Designing a minibinder against the flavodoxin WrbA

The target is multimeric flavodoxin WrbA from Oscillospiraceae: MAKRMLALLGSPRRSGMVSRMLDVAVQRAEKAGWEVVRFDLYELALLPCTGCMACRGGACCPLPDRLPPLRRELLRCDLCVLAAPVYFANVPGPVKTMFDRLAGSVMEDTSTFPRPLLKKEQRYLLLTACTTPSPFSWLCGQSRGALRAMKEFFGTAGMRKLGSVVFAGSRGKSALPDGVRRKILARMDRLLGGVRQGG

The starting binder is: QFERYVEAFKNDEDALRLLLIRLERYVREVDDDDDEAEDNFREIYRFLREALLRSGNRRLFRRFERIARRYERRMERRRRRQ

Predicted structure:
Amino acid sequence: MAKRMLALLGSPRRSGMVSRMLDVAVQRAEKAGWEVVRFDLYELALLPCTGCMACRGGACCPLPDRLPPLRRELLRCDLCVLAAPVYFANVPGPVKTMFDRLAGSVMEDTSTFPRPLLKKEQRYLLLTACTTPSPFSWLCGQSRGALRAMKEFFGTAGMRKLGSVVFAGSRGKSALPDGVRRKILARMDRLLGGVRQGG
Amino acid sequence: QFERYVEAFKNDEDALRLLLIRLERYVREVDDDDDEAEDNFREIYRFLREALLRSGNRRLFRRFERIARRYERRMERRRRRQ
Repeated sequence: MAKRMLALLGSPRRSGMVSRMLDVAVQRAEKAGWEVVRFDLYELALLPCTGCMACRGGACCPLPDRLPPLRRELLRCDLCVLAAPVYFANVPGPVKTMFDRLAGSVMEDTSTFPRPLLKKEQRYLLLTACTTPSPFSWLCGQSRGALRAMKEFFGTAGMRKLGSVVFAGSRGKSALPDGVRRKILARMDRLLGGVRQGG
Repeated sequence: QFERYVEAFKNDEDALRLLLIRLERYVREVDDDDDEAEDNFREIYRFLREALLRSGNRRLFRRFERIARRYERRMERRRRRQ
């Protein structure tokens, strides 16, 4: 059974709706007895990738910032949950920076195809929110674009998708709707096997 | 909220046409693992069907029906394999 969760917040708003979505997943994992490690990507303020290729030999990226502990947790997690808002049908800058900086840690570049370095037993869950309401945000590609960008990283890494949840129409909301909360819990339960209480 | 959207769009042929183009493109593309597709398609289906009926534009309504049938057959095949 999965034992470790890496929780990644890719939002500048620490108390916003995306952060609250992540909290639902974290609390569910903690109730199941999982160890959870959290990173706030805007707080980490990772430096942008310089394209130096030093990581291609399997070494951690040499830039002098706080990437190494995040890299270690990603390599050993059973579940990674990434929560980020939709910015221009894509992820926010700090999320993309993390993807770039982890390239050498999640794939081996060969002369033909990238070889994944993580395992299919490692799962990922994607949580996002956008101000445009459904179904228009979905049809117009806003939410789907952000999810596609996230799926590209984790899929290339070799991890298997657990699911995704979109909170559309988030503008002006003061609380996370019960329906969104229930969807997040349902996705988590795909991995936790329906054990609600952990005890 | 449904009625407000229908009333706003029923006389806006350009907007309805744009939504149909986007829906048609989605249905034609290679499907990936989209957890949100069933709920969102049900919502857009209800909206477009009603708005197009009230618009009186039979040509766009027939185009909508063809797109919707293609999508429903695709989803029916997927459900049987799962």

No experiment stands behind these structures or binding outcomes; all are computed predictions.

1. The first mutant is E36N. In helix 3 of the binder, E36 forms a salt bridge with target K183, rests against target V166 and hydrogen-bonds to its backbone. Following E36N, predicted binding is reduced, so the starting binder remains the parent sequence. The mutant cannot be placed reliably, but losing the charge pair may matter in this background.

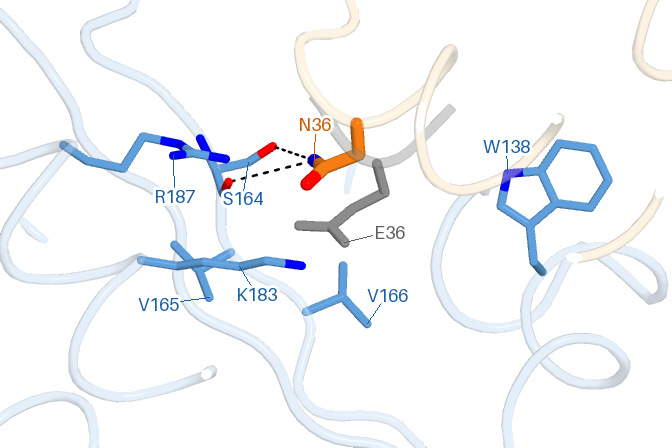
Binder replacement E36N near target V166 and K183, with the old side chain gray, the new one orange and target residues blue. Only one of the repeated predictions is pictured each time, with dashes for its possible hydrogen bonds; the text counts only contacts that most of the models share.

2. R22K+E36I replaces the same glutamate along with R22, which lies in helix 2 against target L139 and C140. Our model suggests that the pair hinders recognition, and it is dropped. The new contacts are uncertain, although isoleucine can supply neither the glutamate's charge nor its side-chain hydrogen bond.

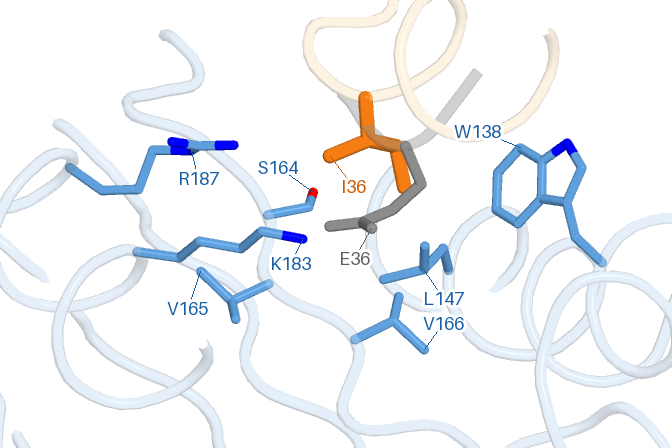
E36I with target V166 and K183.

3. Y26W+E36N+N40A changes three binder residues: Y26 in helix 2 contacts target W138 and R144, E36 meets target V166 and K183, and N40 in helix 3 touches target P135 and W138. Carrying these replacements, the binder is expected to attach more firmly, and it becomes the parent sequence. N36 now lies against target W138 and V166 and hydrogen-bonds to target S164. A40 still touches W138, while W26 only grazes the tyrosine's partners. Binder E43 and I44 also gain contact with W138, though binder D34 loses its hydrogen bond there. Since E36N alone was unfavorable, context matters; perhaps the small alanine lets helix 3 settle around the target tryptophan.

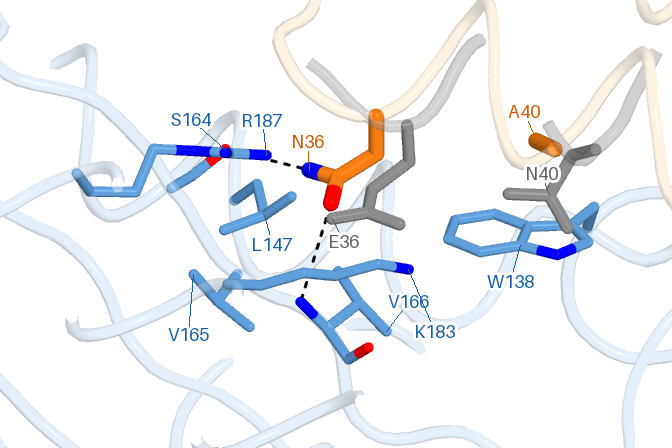
E36N and N40A with target W138, S164 and V166.

4. E29Q+D33E+I44E spans the interface. E29 in helix 2 pairs with target R144, loop residue D33 engages target K151 and K161, and I44 in helix 3 sits against target P135, W138 and L139. The combination greatly worsens modelled binding and is discarded. No dependable structure emerges, but pushing a charge into that nonpolar patch is a likely cost.

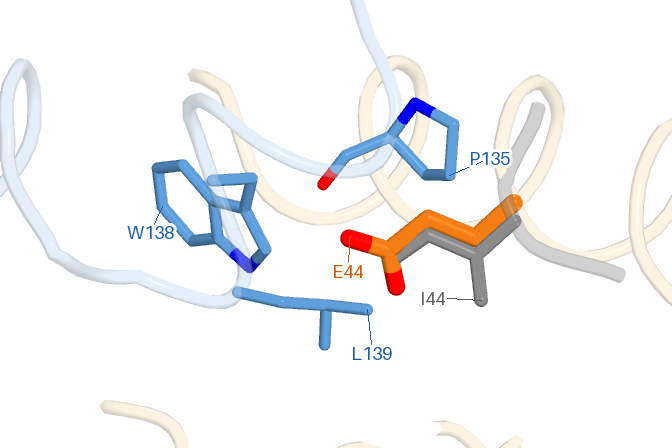
I44E with target P135, W138 and L139.

5. Y5V+D35E+I44W alters I44 again, along with Y5, which rests on target P133 and F136 from helix 1. Loop residue D35 hydrogen-bonds to the backbone of target S164 and pairs with target R187 and R190. Following these replacements, predicted binding is sharply reduced, and the parent sequence stays. The geometry is unresolved: valine may be too small, glutamate too long or tryptophan too bulky.

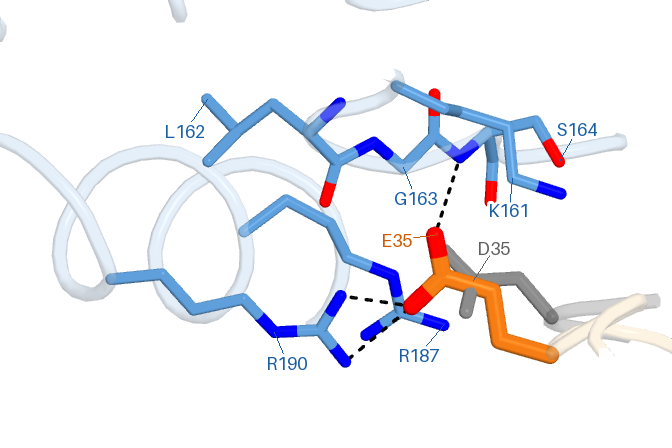
D35E with target S164, R187 and R190.

6. Y5T+D39P+I44M changes the same nonpolar contacts at binder Y5 and I44, plus D39, the helix 3 partner of target K183. Our model suggests that this severely hinders recognition, and the mutant is set aside without a trustworthy placement. Proline cannot keep the salt bridge and may distort the helix, though any of the replacements could contribute.

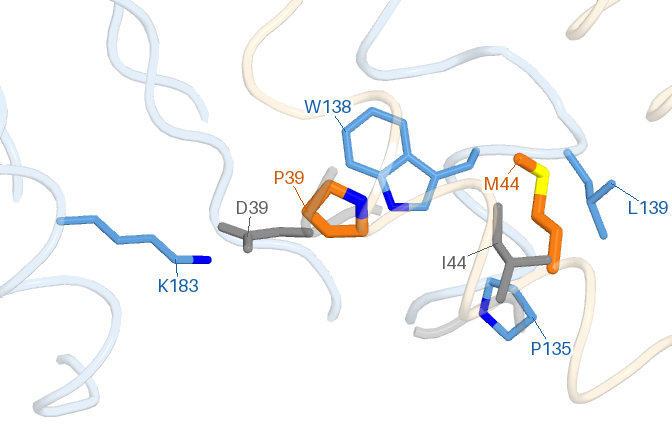
I44M and D39P with target P135, W138, L139 and K183.

7. E43D shortens a helix 3 side chain that hydrogen-bonds to target S134 and W138. Carrying E43D, the binder is predicted to attach more firmly, and the replacement is kept. D43 gives up the W138 bond but retains the S134 bond and nestles against that serine, while binder W26 closes onto W138. Here the credit belongs to one replacement, probably because the shorter acid better matches the distance to S134.

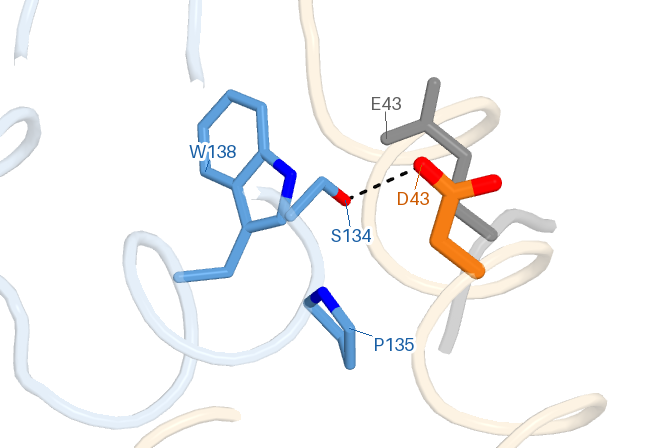
E43D with target S134, P135 and W138.

8. In E29K+A40L+I44V, the outgoing E29 touches target R144, A40 touches target W138, and I44 covers target P135, W138 and L139. This set makes computed binding far worse and is not kept. With the arrangement uncertain, charge repulsion at R144, crowding at W138 and reduced nonpolar coverage are all possible causes.

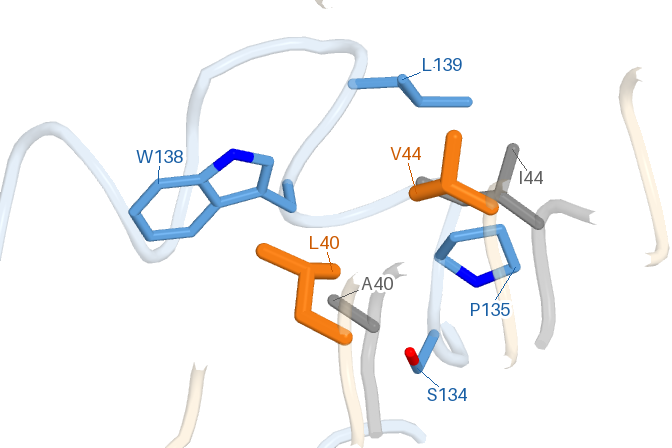
I44V and A40L with target P135, W138 and L139.

9. L19V+D39E+I44L preserves each residue's chemical class. L19 in helix 2 brushes target F136 and L139, D39 pairs with target K183, and I44 covers its nonpolar patch. Following these replacements, predicted binding is greatly reduced, so the parent sequence stands. V19 contacts L139 and E39 keeps the salt bridge, but L44 retains only target P135, losing W138 and L139. Binder D35 also loses some contact with target R187. Isoleucine's particular shape may therefore matter, although this mutant does not isolate it.

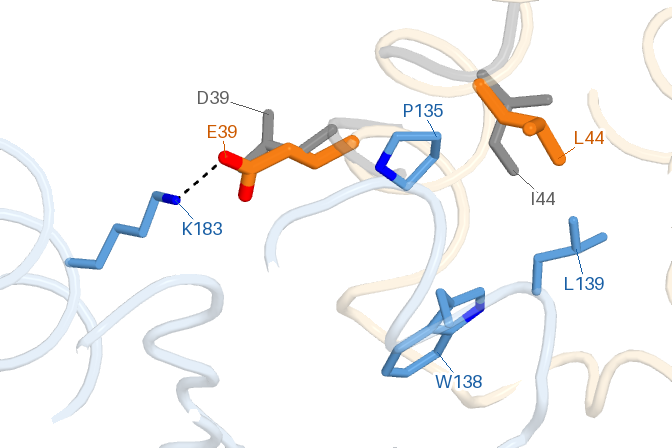
I44L and D39E with target P135, W138, L139 and K183.

10. L19F+A40H introduces rings where L19 skims target F136 and L139 and where A40 meets target W138. Our model suggests that the pair strongly hinders recognition, and it is dropped. No reliable contacts can be read, but histidine, like leucine earlier, may be too large beside W138.

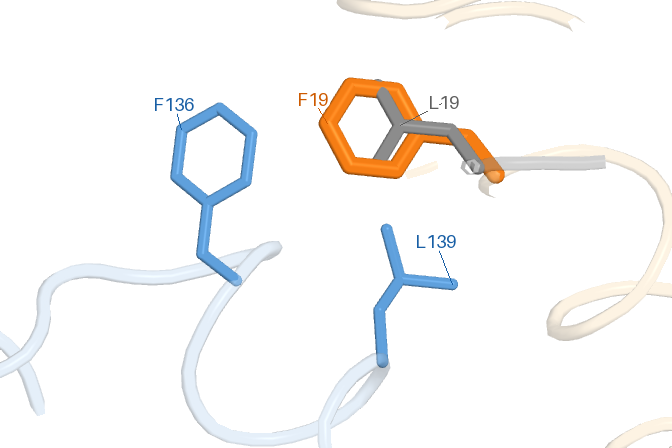
L19F with target F136 and L139.

11. Y5W+V30I enlarges Y5, which lies against target P133 and F136, and loop residue V30, which just reaches target R144. Carrying both, the binder is expected to attach more firmly, and it becomes the parent sequence. W5 and I30 keep those same partners. Binder W26 shifts from target W138 toward R144 and binder L23 gains contact with target L139, while binder N36 loses target V166. The broader ring at position 5 plausibly covers its patch better, but I30 may share the credit.

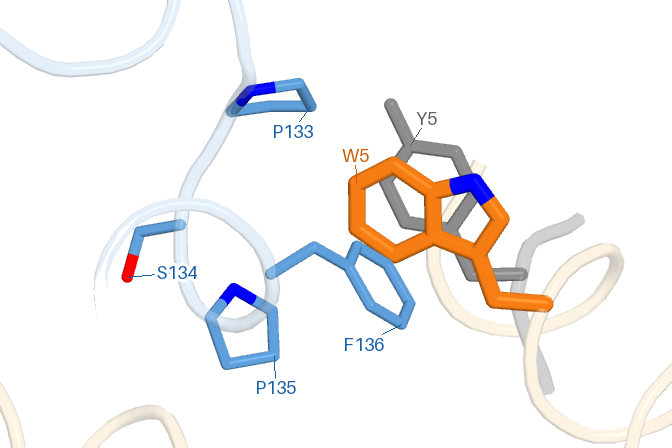
Y5W with target P133 and F136.

12. D31E+D35G+D43Y replaces three aspartates. Loop residue D31 pairs with target K151, D35 engages target G163, S164, R187 and R190, and D43 hydrogen-bonds to target S134. The set greatly worsens modelled binding and is discarded. Placement is doubtful, but glycine removes the carboxylate serving the serine and both arginines, and tyrosine may fit poorly where a short acid was favored.

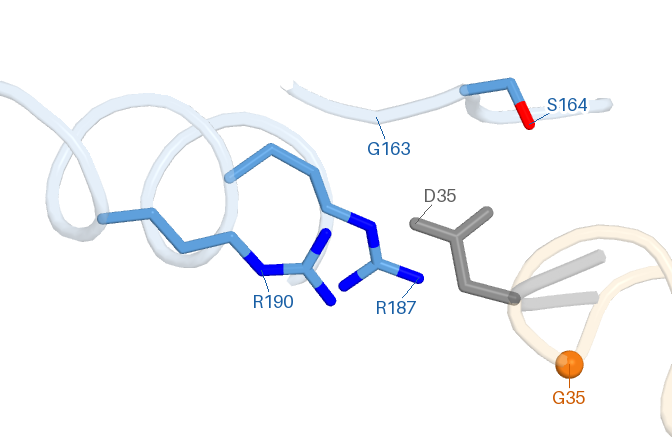
D35G with target G163, S164, R187 and R190.

13. L18W+L23F changes helix 2, where L18 has no lasting target contact and L23 rests on target L139. Following these replacements, predicted binding is essentially unaltered, and the parent sequence is retained. W18 only brushes target C140, and F23 skims L139. Binder R22 gains a hydrogen bond to the C140 backbone and binder W26 regains target W138, apparently with little net benefit.

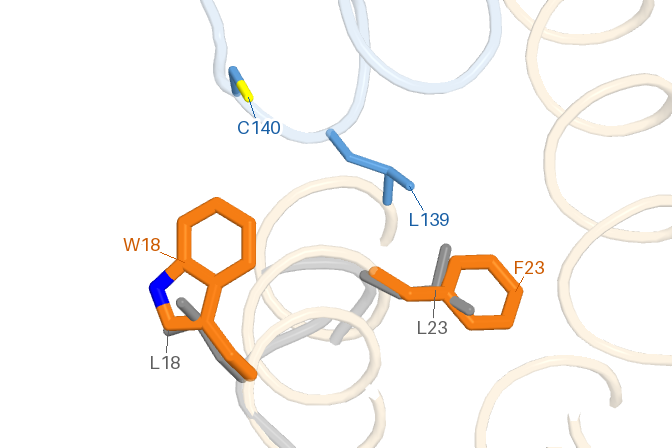
L23F and L18W with target L139 and C140.

14. In W5Y+D31E+R46E, the outgoing W5 covers target P133 and F136, D31 pairs with target K151, and R46 in helix 3 has no regular target partner. Our model suggests that the set hinders recognition, and it is not adopted. E31 keeps the salt bridge and E46 remains unengaged, but Y5 loses P133. This supports a preference for tryptophan without proving it, since tyrosine reached P133 in earlier backgrounds.

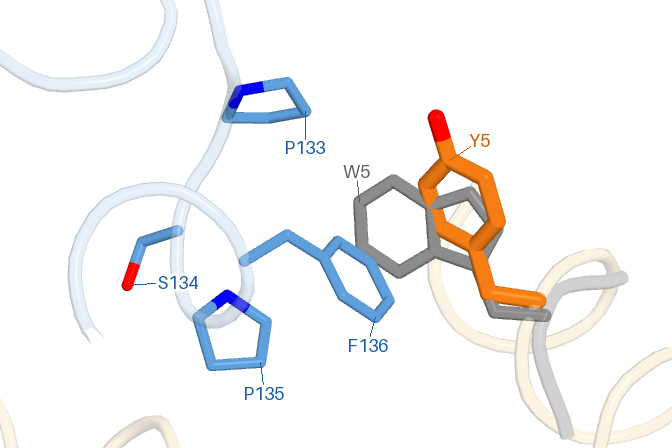
W5Y with target P133 and F136.

15. R4E+N11G+L23F changes L23, which contacts target L139, together with R4 in helix 1 and loop residue N11, neither in sustained contact with the target. Carrying these replacements, the binder is predicted to attach more firmly, and all are kept. E4 and G11 remain unengaged, F23 grazes L139, and binder W26 regains target W138. The last two features also appeared in mutant 13 without a gain, so the contacts do not explain this result.

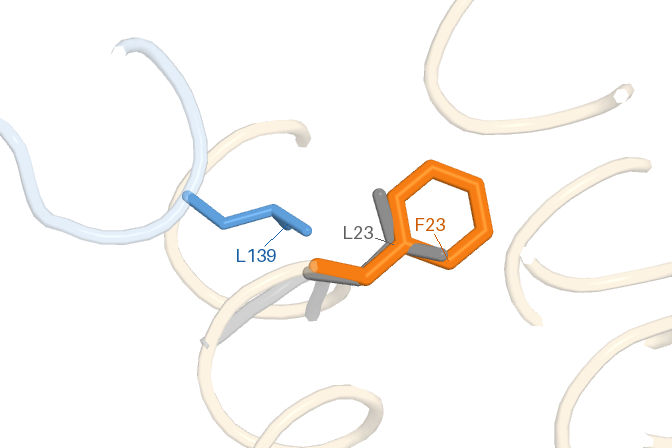
L23F with target L139.

The best design overall is mutant 15, predicted to bind far better than the start, with a confidently modelled interface. It carries R4E+Y5W+N11G+L23F+Y26W+V30I+E36N+N40A+E43D.

Its sequence is: QFEEWVEAFKGDEDALRLLLIRFERWVREIDDDDDNAEDAFRDIYRFLREALLRSGNRRLFRRFERIARRYERRMERRRRRQ

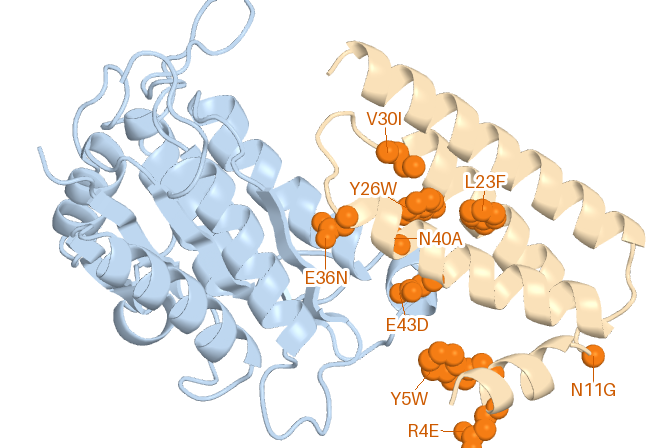
The final complex, with the target pale blue, the binder pale orange and side chains that differ from the start as orange spheres.

For this target, the predictions favor a closely fitted nonpolar face beside an acidic loop. Binder aromatics W5, F9 and F47 gather around target F136, I44 covers target P135 and L139, and W26, N36 and the small A40 surround target W138. Binder acids meet the target's basic residues: E29 and D34 pair with R144, D31 and D33 with K151, D35 with R187 and R190, and D39 with K183. At binder position 43, aspartate is preferred to glutamate beside target S134.

The predictions discourage replacing binder I44, enlarging A40 or altering D35, though each warning comes from mutants with several replacements. Even conservative swaps at I44 and D35 deserve caution, because side-chain length and shape appear to matter alongside chemical class.